The target is the 50S ribosomal protein L7ae-like protein from Eubacteriales.

Target sequence: MTDELVSLIKSSDKVVGTKQVIKAIMDGTLRCVIVSDDADGYMVDKVEKAAKSANVKVYHTASMVELGKVCGIEVAALTAGIKK

Starting antibody Fv, with heavy chain (HC) and light chain (LC) each numbered sequentially: VH: QVQLQQSGAELSKPGASVKMSCKASGYTFTDYNLHWIKQRPGQGLEWIGYIDTDDGEREYNQNFKDKATLTADKSSSTAYMELSSLTSEDSAVYYCARLQMPRSYWGQGTTLTVSS VL: DIQLTQSPSSLAVSAGDNVTMSCKSSQSLYFDFIGANALAWYQQKPGQSPKLLIYWASRLYSGVPDRFTGSGSGTDFTLTISRVQVEDLAIYYCHQSYSPNTFGGGTKLEIK

The predicted pose of the binder on its target:
């Protein structure tokens, strides 16, 4: 994960988890979505397809554990959305 | 405020190439893909493709993959489209757009006229 | 590629009428995972760039009057304009972003 993306995540309002990210994609409140490549491939694919169909930019990160940590939660995160 | 300012009208000859620009302002350029749309006189909208302004990845409508080349310059917040091997069928208004739902921001259009 | 067929190609109505126009997709636009259709409606007035009216088939874009209504699912979608006004003179396009992106041919609305 780049230093620039880490800084964006830490300094922004965000939603974490698949249900919240999907709702936010549909509501149009996100500037971008992050997905973790070590998460369940079926779920990552579904989140990515939803974001692409809304023309929301998708970033990939290698680790659910790292994404969870950067988002400031005590658990691993499959996906997060950065609010506008 | 979000603005997409497109380059001026172009007059070209058949067989030539043209490169037009779309300068973005009022937002972080690399956070949003930029789309290009063609509209021939008196006709409908035709999606050309988009470019990922951060990593340069592109997706094209199959009908345009041998016609259009999309590029972006992060340092100037400007996207470009080059059209090659021009014919009269390429005479149209070309829009750049940021289409992230639910927001849609469109440039003013660049008119291309191809005449022999 | 996904094709979008709009009908009618044009229509003329009186101010105050209700109008309905159709957009039919060659493939389903429904994402069952999220329960939504990747279908939008745009309005293009003479001499202007297109403007978004409806997204996810039925959600009204901010600032758009509520006399515009989107409905339908899967392959069949409808835009309805209640109490049509003179400023609604435009061409209306449907747009799919399911895979990858396609516009319909448009429906031209004229006011008698």
């Amino acid at each position: 994960m780049t230093d620039e993306l880490v800084s964006l995540i830490k300094s922004s309002d965000k939603v974490v988890g698949t249900k919240q990210v999907i709702k936010a994609i549909m509501d149009g409140t996100l500037r971008c979505v992050i997905v973790s490549d070590d998460a369940d491939g079926y779920m990552v694919d579904k989140v990515e397809k939803a974001a692409k169909s809304a023309n929301v930019k998708v970033y990939h990160t290698a680790s659910m554990v790292e994404l969870g940590k950067v988002c400031g939660i005590e658990v691993a995160a499959l996906t997060a959305g950065i609010k506008k | 405020q979000v603005q997409l300012q497109q380059s001026g009208a172009e007059l070209s000859k058949p067989g030539a190439s043209v490169k037009m620009s779309c300068k973005a302002s009022g937002y972080t350029f690399t956070d949003y893909n930029l789309h290009w749309i063609k509209q021939r006189p008196g006709q409908g909208l035709e999606w050309i493709g988009y470019i990922d302004t951060d990593d340069g990845e592109r997706e094209y409508n199959q009908n345009f993959k041998d016609k259009a080349t999309l590029t972006a310059d992060k340092s100037s917040s400007t996207a470009y489209m080059e059209l090659s091997s021009l014919t009269s069928e390429d005479s149209a208004v070309y829009y750049c757009a940021r289409l992230q739902m639910p927001r849609s921001y469109w440039g003013q259009g660049t008119t291309l006229t191809v005449s022999s | 590629d996904i094709q979008l067929t709009q009908s009618p190609s044009s229509l003329a109505v009186s101010a105050g009428d209700n109008v309905t126009m159709s957009c039919k997709s060659s493939q389903s636009l429904y994402f069952d995972f999220i329960g939504a259709n990747a279908l939008a409606w745009y309005q293009q007035k003479p001499g202007q760039s297109p403007k978004l009216l409806i997204y996810w088939a039925s959600r009204l874009y901010s600032g758009v009057p509520d006399r515009f209504t989107g409905s339908g699912s899967g392959t069949d979608f409808t835009l309805t304009i209640s109490r049509v006004q003179v400023e609604d003179l435009a061409i209306y396009y449907c747009h799919q972003s399911y895979s990858p992106n396609t516009f319909g041919g448009g429906t031209k609305l004229e006011i008698k």

All structures and binding effects here are computed, so however plausible they seem, none has been measured.

## Trial 1

What happens when LC D32V replaces an acidic side chain in CDR-L1 with a small hydrophobic one?

Result: Binding is predicted to stay about the same. The aspartate only grazes target K46, and valine makes no lasting contact, so there seems to be little to lose here in the starting pose. The starting sequence remains the working design.

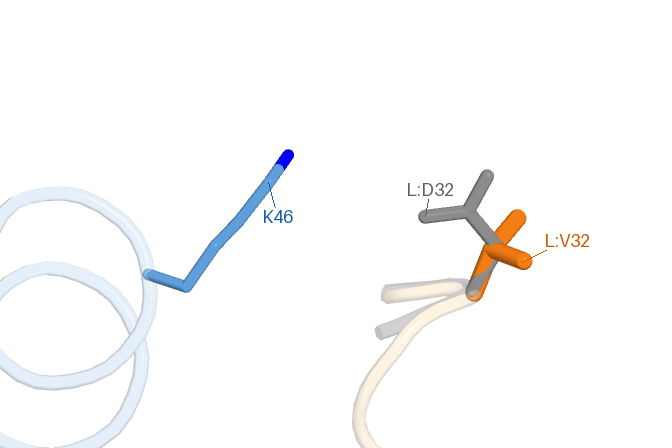
LC D32V beside target K46, with the old side chain in gray, the new one in orange and the target in blue. Only one of the repeated predictions is pictured each time, with dashes for its possible hydrogen bonds; a bond that most other predictions lack is treated as absent in the text.

## Trial 2

How does the design respond to LC R59M in CDR-L2?

Result: The variant is predicted to bind far worse. Arginine lies against target M26, hydrogen-bonds to its backbone and forms a salt bridge with target D27. Methionine is also long and flexible but can make neither polar interaction, which probably explains why no reliable binding pose emerges. Arginine stays.

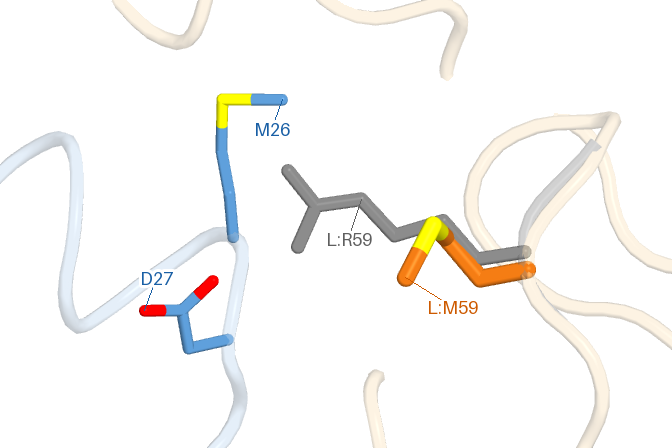
LC R59M near target M26 and D27, with the variant overlaid on the earlier design's pose.

## Trial 3

Also in CDR-L2, what does LC W56L do?

Result: This mutation is expected to reduce affinity sharply. Tryptophan rests against target M26 and A54 and donates a hydrogen bond to the M26 backbone. Leucine has neither the broad ring nor its NH group, and the variant cannot be placed on the target with confidence. Hydrophobicity alone appears insufficient here, and tryptophan is retained.

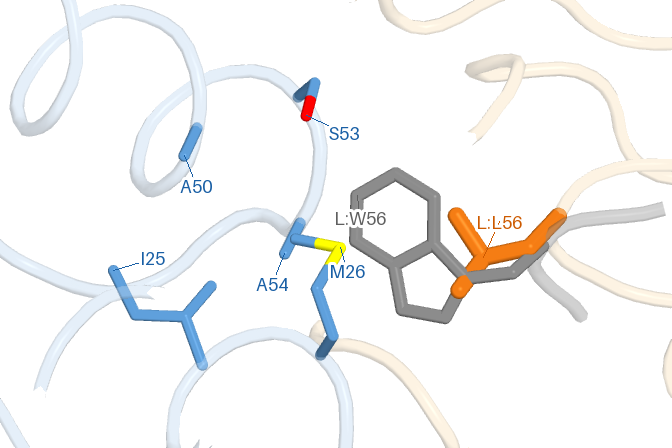
LC W56L among target I25, M26, A50, S53 and A54.

## Trial 4

What is the effect of trimming two CDR-H1 threonines with HC T28A and HC T30S?

Result: No appreciable change in affinity is expected. HC T28 only brushes target R31, and alanine has no persistent contact. HC T30 skims target K57 and Y59, while the serine replacing it hydrogen-bonds to K57 through its own backbone. Both threonine side chains seem peripheral, and the working design is unchanged.

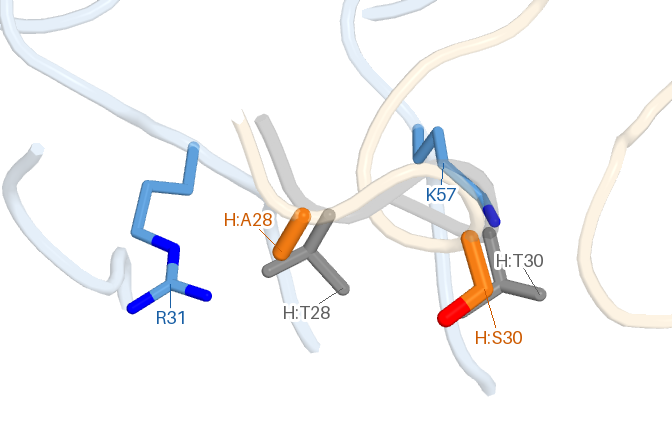
HC T28A and HC T30S with target R31 and K57.

## Trial 5

How does HC Q100T, which shortens a polar side chain in CDR-H3, affect binding?

Result: It is predicted to boost binding. Glutamine hydrogen-bonds to the backbone of target L30 and touches target N55 and V56, whereas threonine keeps only the N55 contact.

The gains appear elsewhere. HC Y32 settles against target N55, the HC N33 backbone hydrogen-bonds to that same residue, and LC D32 forms a salt bridge with target K46. The shorter side chain may let the neighboring loops seat more closely. HC Q100T enters the working design.

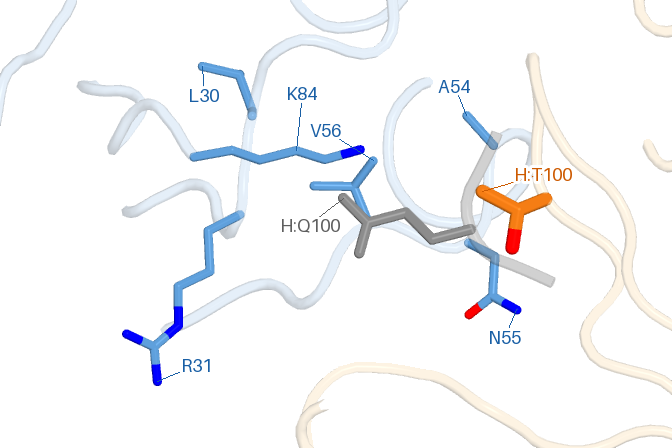
HC Q100T with target L30, R31, A54, N55, V56 and K84.

## Trial 6

What follows when HC N33D turns an amide in CDR-H1 into an acid?

Result: The design is predicted to bind much worse. Aspartate preserves the backbone hydrogen bond to target N55 and adds a salt bridge with target K52. However, HC Y32 and the HC L99 backbone both lose hold of N55, and HC M101 loses its backbone hydrogen bond with target A54. A charge may be poorly accommodated among these closely fitted loops, even with a lysine to pair with. The mutation is dropped.

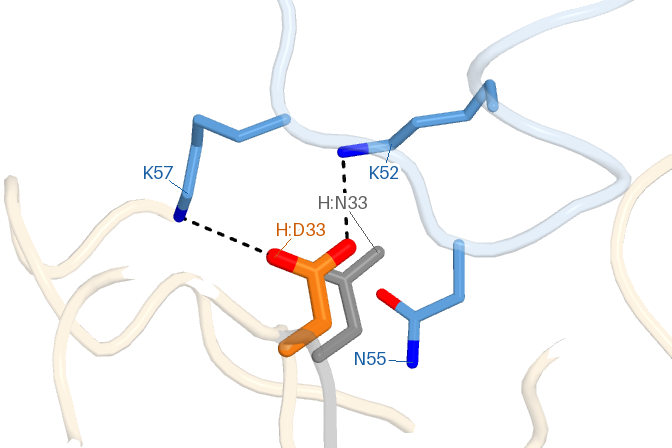
HC N33D near target K52, N55 and K57.

## Trial 7

How do LC F33L in CDR-L1 and LC P100L in CDR-L3 fare together?

Result: The pair is predicted to diminish binding greatly. Phenylalanine contacts target T18, I22, M43 and K46, and leucine covers a similar patch, exchanging M43 for V47. LC position 100 has no sustained target contact with either side chain.

Elsewhere, HC T100 gains a hydrogen bond to the target N55 backbone, but HC Y32 and HC N33 lose their N55 contacts, and the LC S97 backbone loses its bond to target S53. Removing proline could loosen CDR-L3, though this trial cannot separate the two mutations. Neither is kept.

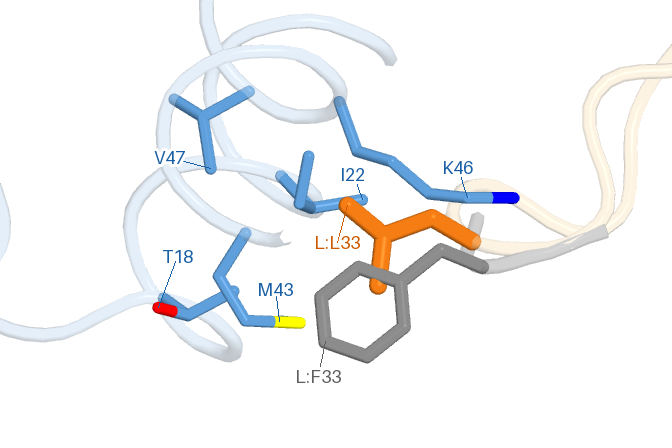
LC F33L with target T18, I22, M43, K46 and V47.

## Trial 8

What does a large aromatic side chain do in CDR-H3, introduced by HC P102W?

Result: HC P102W is expected to reduce affinity. Proline sits against target G28, and tryptophan extends that contact to target A54, V56 and K84. Meanwhile HC Y32, HC N33 and HC L99 all lose their interactions with target N55. Added bulk or lost rigidity probably shifts the loops at a cost that the larger footprint cannot repay. Proline remains.

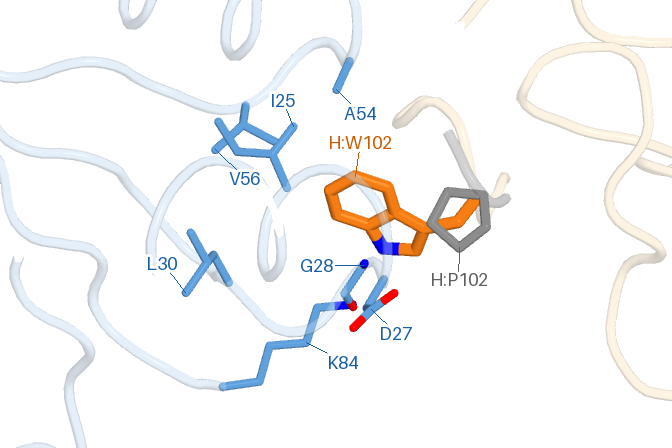
HC P102W amid target I25, D27, G28, L30, A54, V56 and K84.

## Trial 9

What happens when HC N33G and LC F33S shrink one side chain on each chain?

Result: Much weaker binding is predicted. Glycine in CDR-H1 still makes the backbone hydrogen bond to target N55. Serine in CDR-L1 touches only target K46, giving up phenylalanine's contacts with target T18, I22 and M43. Uncovering that largely hydrophobic patch is a plausible cost, although glycine may also make its loop too flexible. Both mutations are discarded.

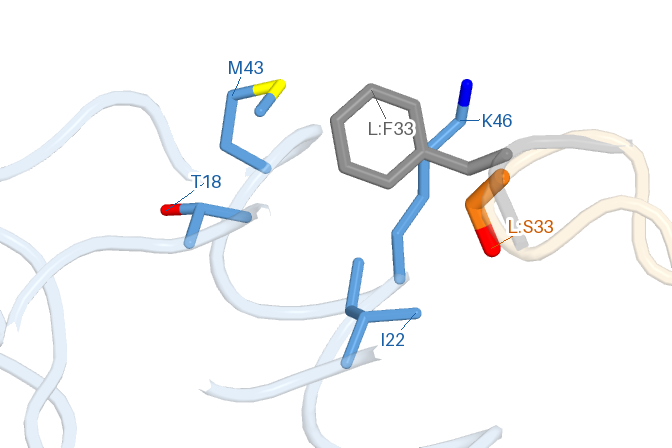
LC F33S facing target T18, I22, M43 and K46.

## Trial 10

How does CDR-L1 perform with the adjacent mutations LC F33L and LC I34S?

Result: Together they are expected to enhance affinity. Leucine keeps phenylalanine's contacts with target I22, M43 and K46, losing T18. Isoleucine touches target I22, M26 and A50, while serine reaches only M26.

The smaller footprint does not explain the gain, and neither mutation can be credited alone. Leucine is evidently acceptable at LC 33 in this setting, which casts suspicion on LC P100L in trial 7. LC F33L and LC I34S join the working design.

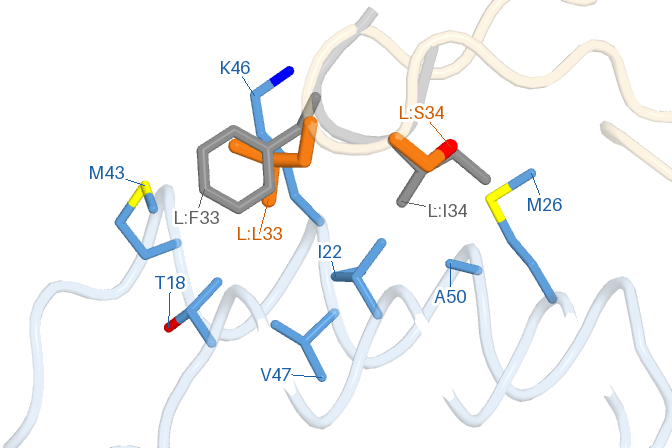
LC F33L and LC I34S with target T18, I22, M26, M43, K46, V47 and A50.

## Trial 11

What comes of LC Y61E, which swaps an aromatic side chain for an acidic one in CDR-L2?

Result: This variant is predicted to bind better. Neither tyrosine nor glutamate holds a contact with the target, and the only other change is that LC S34 eases away from target M26. The contacts offer no explanation, though a longer-range attraction to the lysine-rich target is possible. LC Y61E is carried forward.

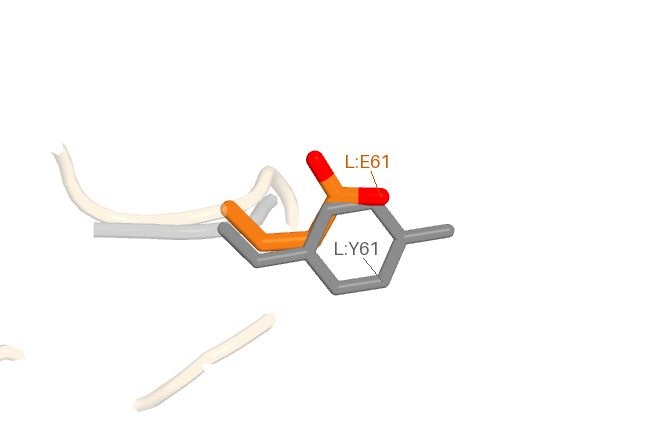
LC Y61E, with no target residue near enough to draw.

## Trial 12

How does the interface respond to two larger CDR-L1 side chains, LC D32W and LC A38Q?

Result: They are predicted to diminish binding severely, and no dependable pose is found. In the working design, LC D32 now hydrogen-bonds to target Y42 and pairs with target K46, while LC A38 lies just within reach of target S53. Tryptophan removes the charge, and either replacement could crowd the interface. Since valine was tolerated at LC 32 in the starting design, lost charge may not be the whole story. Neither mutation is adopted.

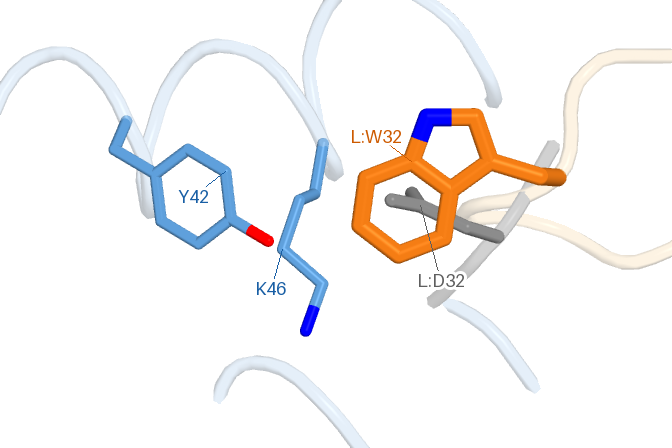
LC D32W beside target Y42 and K46.

## Trial 13

What is the outcome of combining HC N33D in CDR-H1 with HC D54E in CDR-H2?

Result: A large drop in affinity is expected. HC D54 only skirts target K57 and Y59, whereas the longer glutamate forms a salt bridge with K57 and both touches and hydrogen-bonds to Y59. HC D33 retains the backbone bond to target N55, and HC P102 loses contact with target D27. Given trial 6, HC N33D is the likelier cause of the drop. The working design stands.

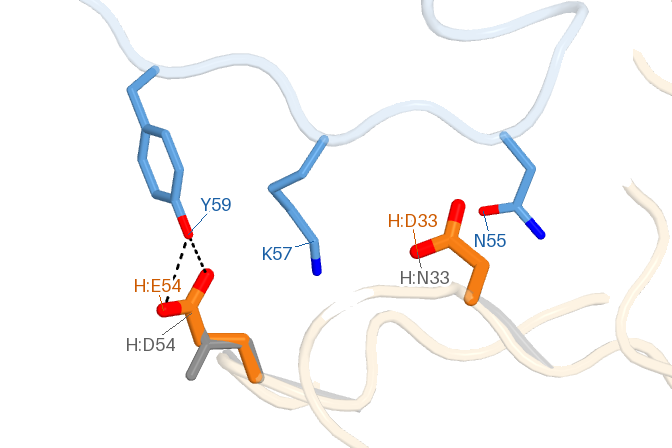
HC N33D and HC D54E with target N55, K57 and Y59.

## Trial 14

What do two leucines in CDR-L1, LC Y30L and LC S34L, do to binding?

Result: The variant is predicted to bind about as well as the working design. LC position 30 has no regular target contact before or after. At LC 34, leucine turns serine's glancing approach to target I22 and M26 into firm contact and also reaches target A50. The added hydrophobic contact brings no net benefit in this pair, which is not kept.

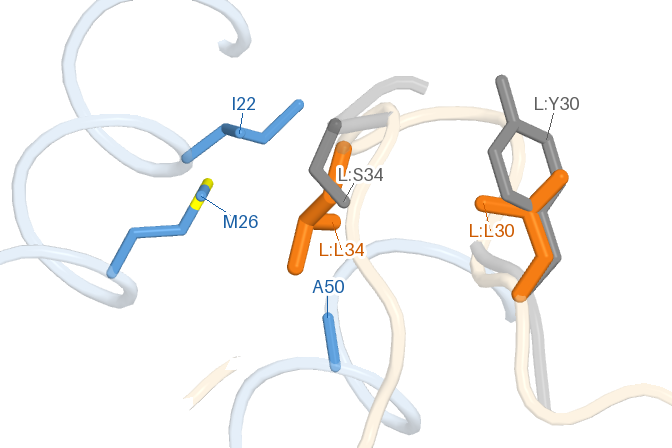
LC Y30L and LC S34L with target I22, M26 and A50.

## Trial 15

What does HC D54E do by itself?

Result: It is predicted to leave binding essentially unchanged. Where aspartate scarcely reaches target K57 and Y59, glutamate leans on Y59 and hydrogen-bonds to it, this time without the K57 salt bridge. Such a bond may merely replace one with water. The neutral outcome further implicates HC N33D in trial 13, and HC D54 stays.

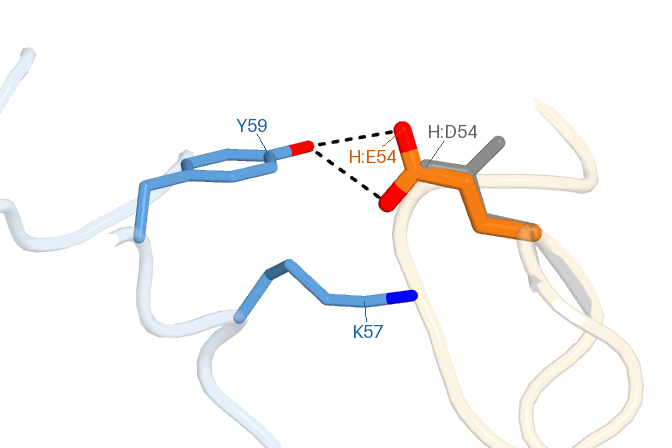
HC D54E next to target K57 and Y59.

## Trial 16

How does LC S34L fare alone?

Result: Affinity is expected to remain much the same. Leucine again contacts target I22, M26 and A50, where serine only grazes the first two. Its neighbor LC L33 shifts from target M43 to V47, and LC S97 loses hydrogen bonds to target S53. Gains and losses may cancel, and serine is retained.

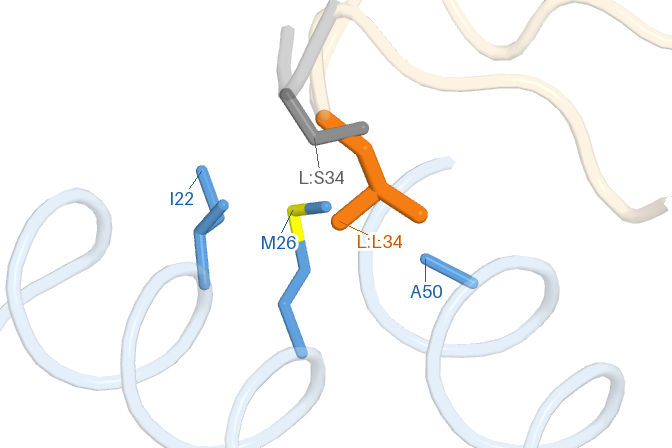
LC S34L with target I22, M26 and A50.

## Trial 17

What happens when HC N33D is paired with LC F31L in CDR-L1?

Result: The combination is predicted to bind worse. HC D33 again keeps the backbone bond to target N55. Phenylalanine at LC 31 spans target K49, A50 and S53, but leucine holds only K49. LC W56 picks up contact with S53, and LC Y98 touches K49 and bonds to it through its own backbone, while LC S97 loses a hydrogen bond to S53.

Because HC N33D is unfavorable alone, the decline cannot be pinned on LC F31L. Neither mutation is kept.

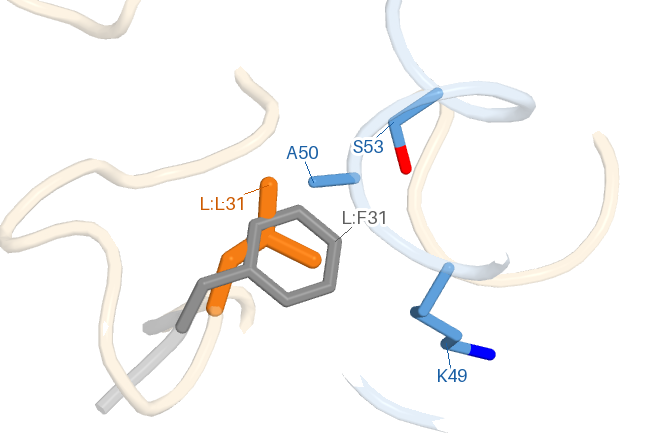
LC F31L against target K49, A50 and S53.

## The final design

The best design overall is the working design established in trial 11, carrying HC Q100T, LC F33L, LC I34S and LC Y61E. It is predicted to bind far better than the starting antibody, with a confidently modelled interface.

Final sequence: VH: QVQLQQSGAELSKPGASVKMSCKASGYTFTDYNLHWIKQRPGQGLEWIGYIDTDDGEREYNQNFKDKATLTADKSSSTAYMELSSLTSEDSAVYYCARLTMPRSYWGQGTTLTVSS VL: DIQLTQSPSSLAVSAGDNVTMSCKSSQSLYFDLSGANALAWYQQKPGQSPKLLIYWASRLESGVPDRFTGSGSGTDFTLTISRVQVEDLAIYYCHQSYSPNTFGGGTKLEIK

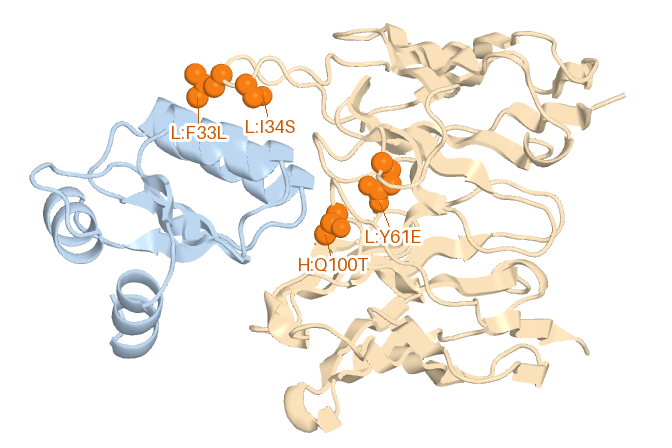
The whole final complex, with the target in pale blue, the binder in pale orange and side chains that differ from the start as orange spheres.

## What this target wants

The predictions most clearly favor keeping LC W56 and LC R59 around target M26 and D27. These supply a broad aromatic ring, a positive charge and hydrogen-bond donors for the target backbone, and the purely hydrophobic substitutes tried are very costly.

Along the target's helices, the favored design uses a sizeable hydrophobic side chain at LC 33, leucine in combination with LC S34, to cover target I22, M43 and K46. It also retains the LC F31 ring, the acidic LC D32 near target Y42 and K46, and LC S97 bonded to target S53, although their individual worth is not established.

Around target N55, the predictions favor compact threonine at HC 100, neutral asparagine at HC 33 and proline at HC 102, with HC Y32 and the HC L99 backbone completing the grip. The acidic HC D31 and HC D52 pair with target R31 and K57 but are never varied. Away from direct contact, glutamate is preferred to tyrosine at LC 61.

The predictions argue against aspartate at HC 33 and tryptophan at HC 102. From paired mutations only, they also suggest caution about enlarging LC 32 and LC 38, shrinking LC 33 to serine, placing glycine at HC 33 or replacing LC P100. Extra contacts at HC 54 or LC 34 bring no predicted gain, and a new contact looks a poor trade when it disturbs the network around target N55.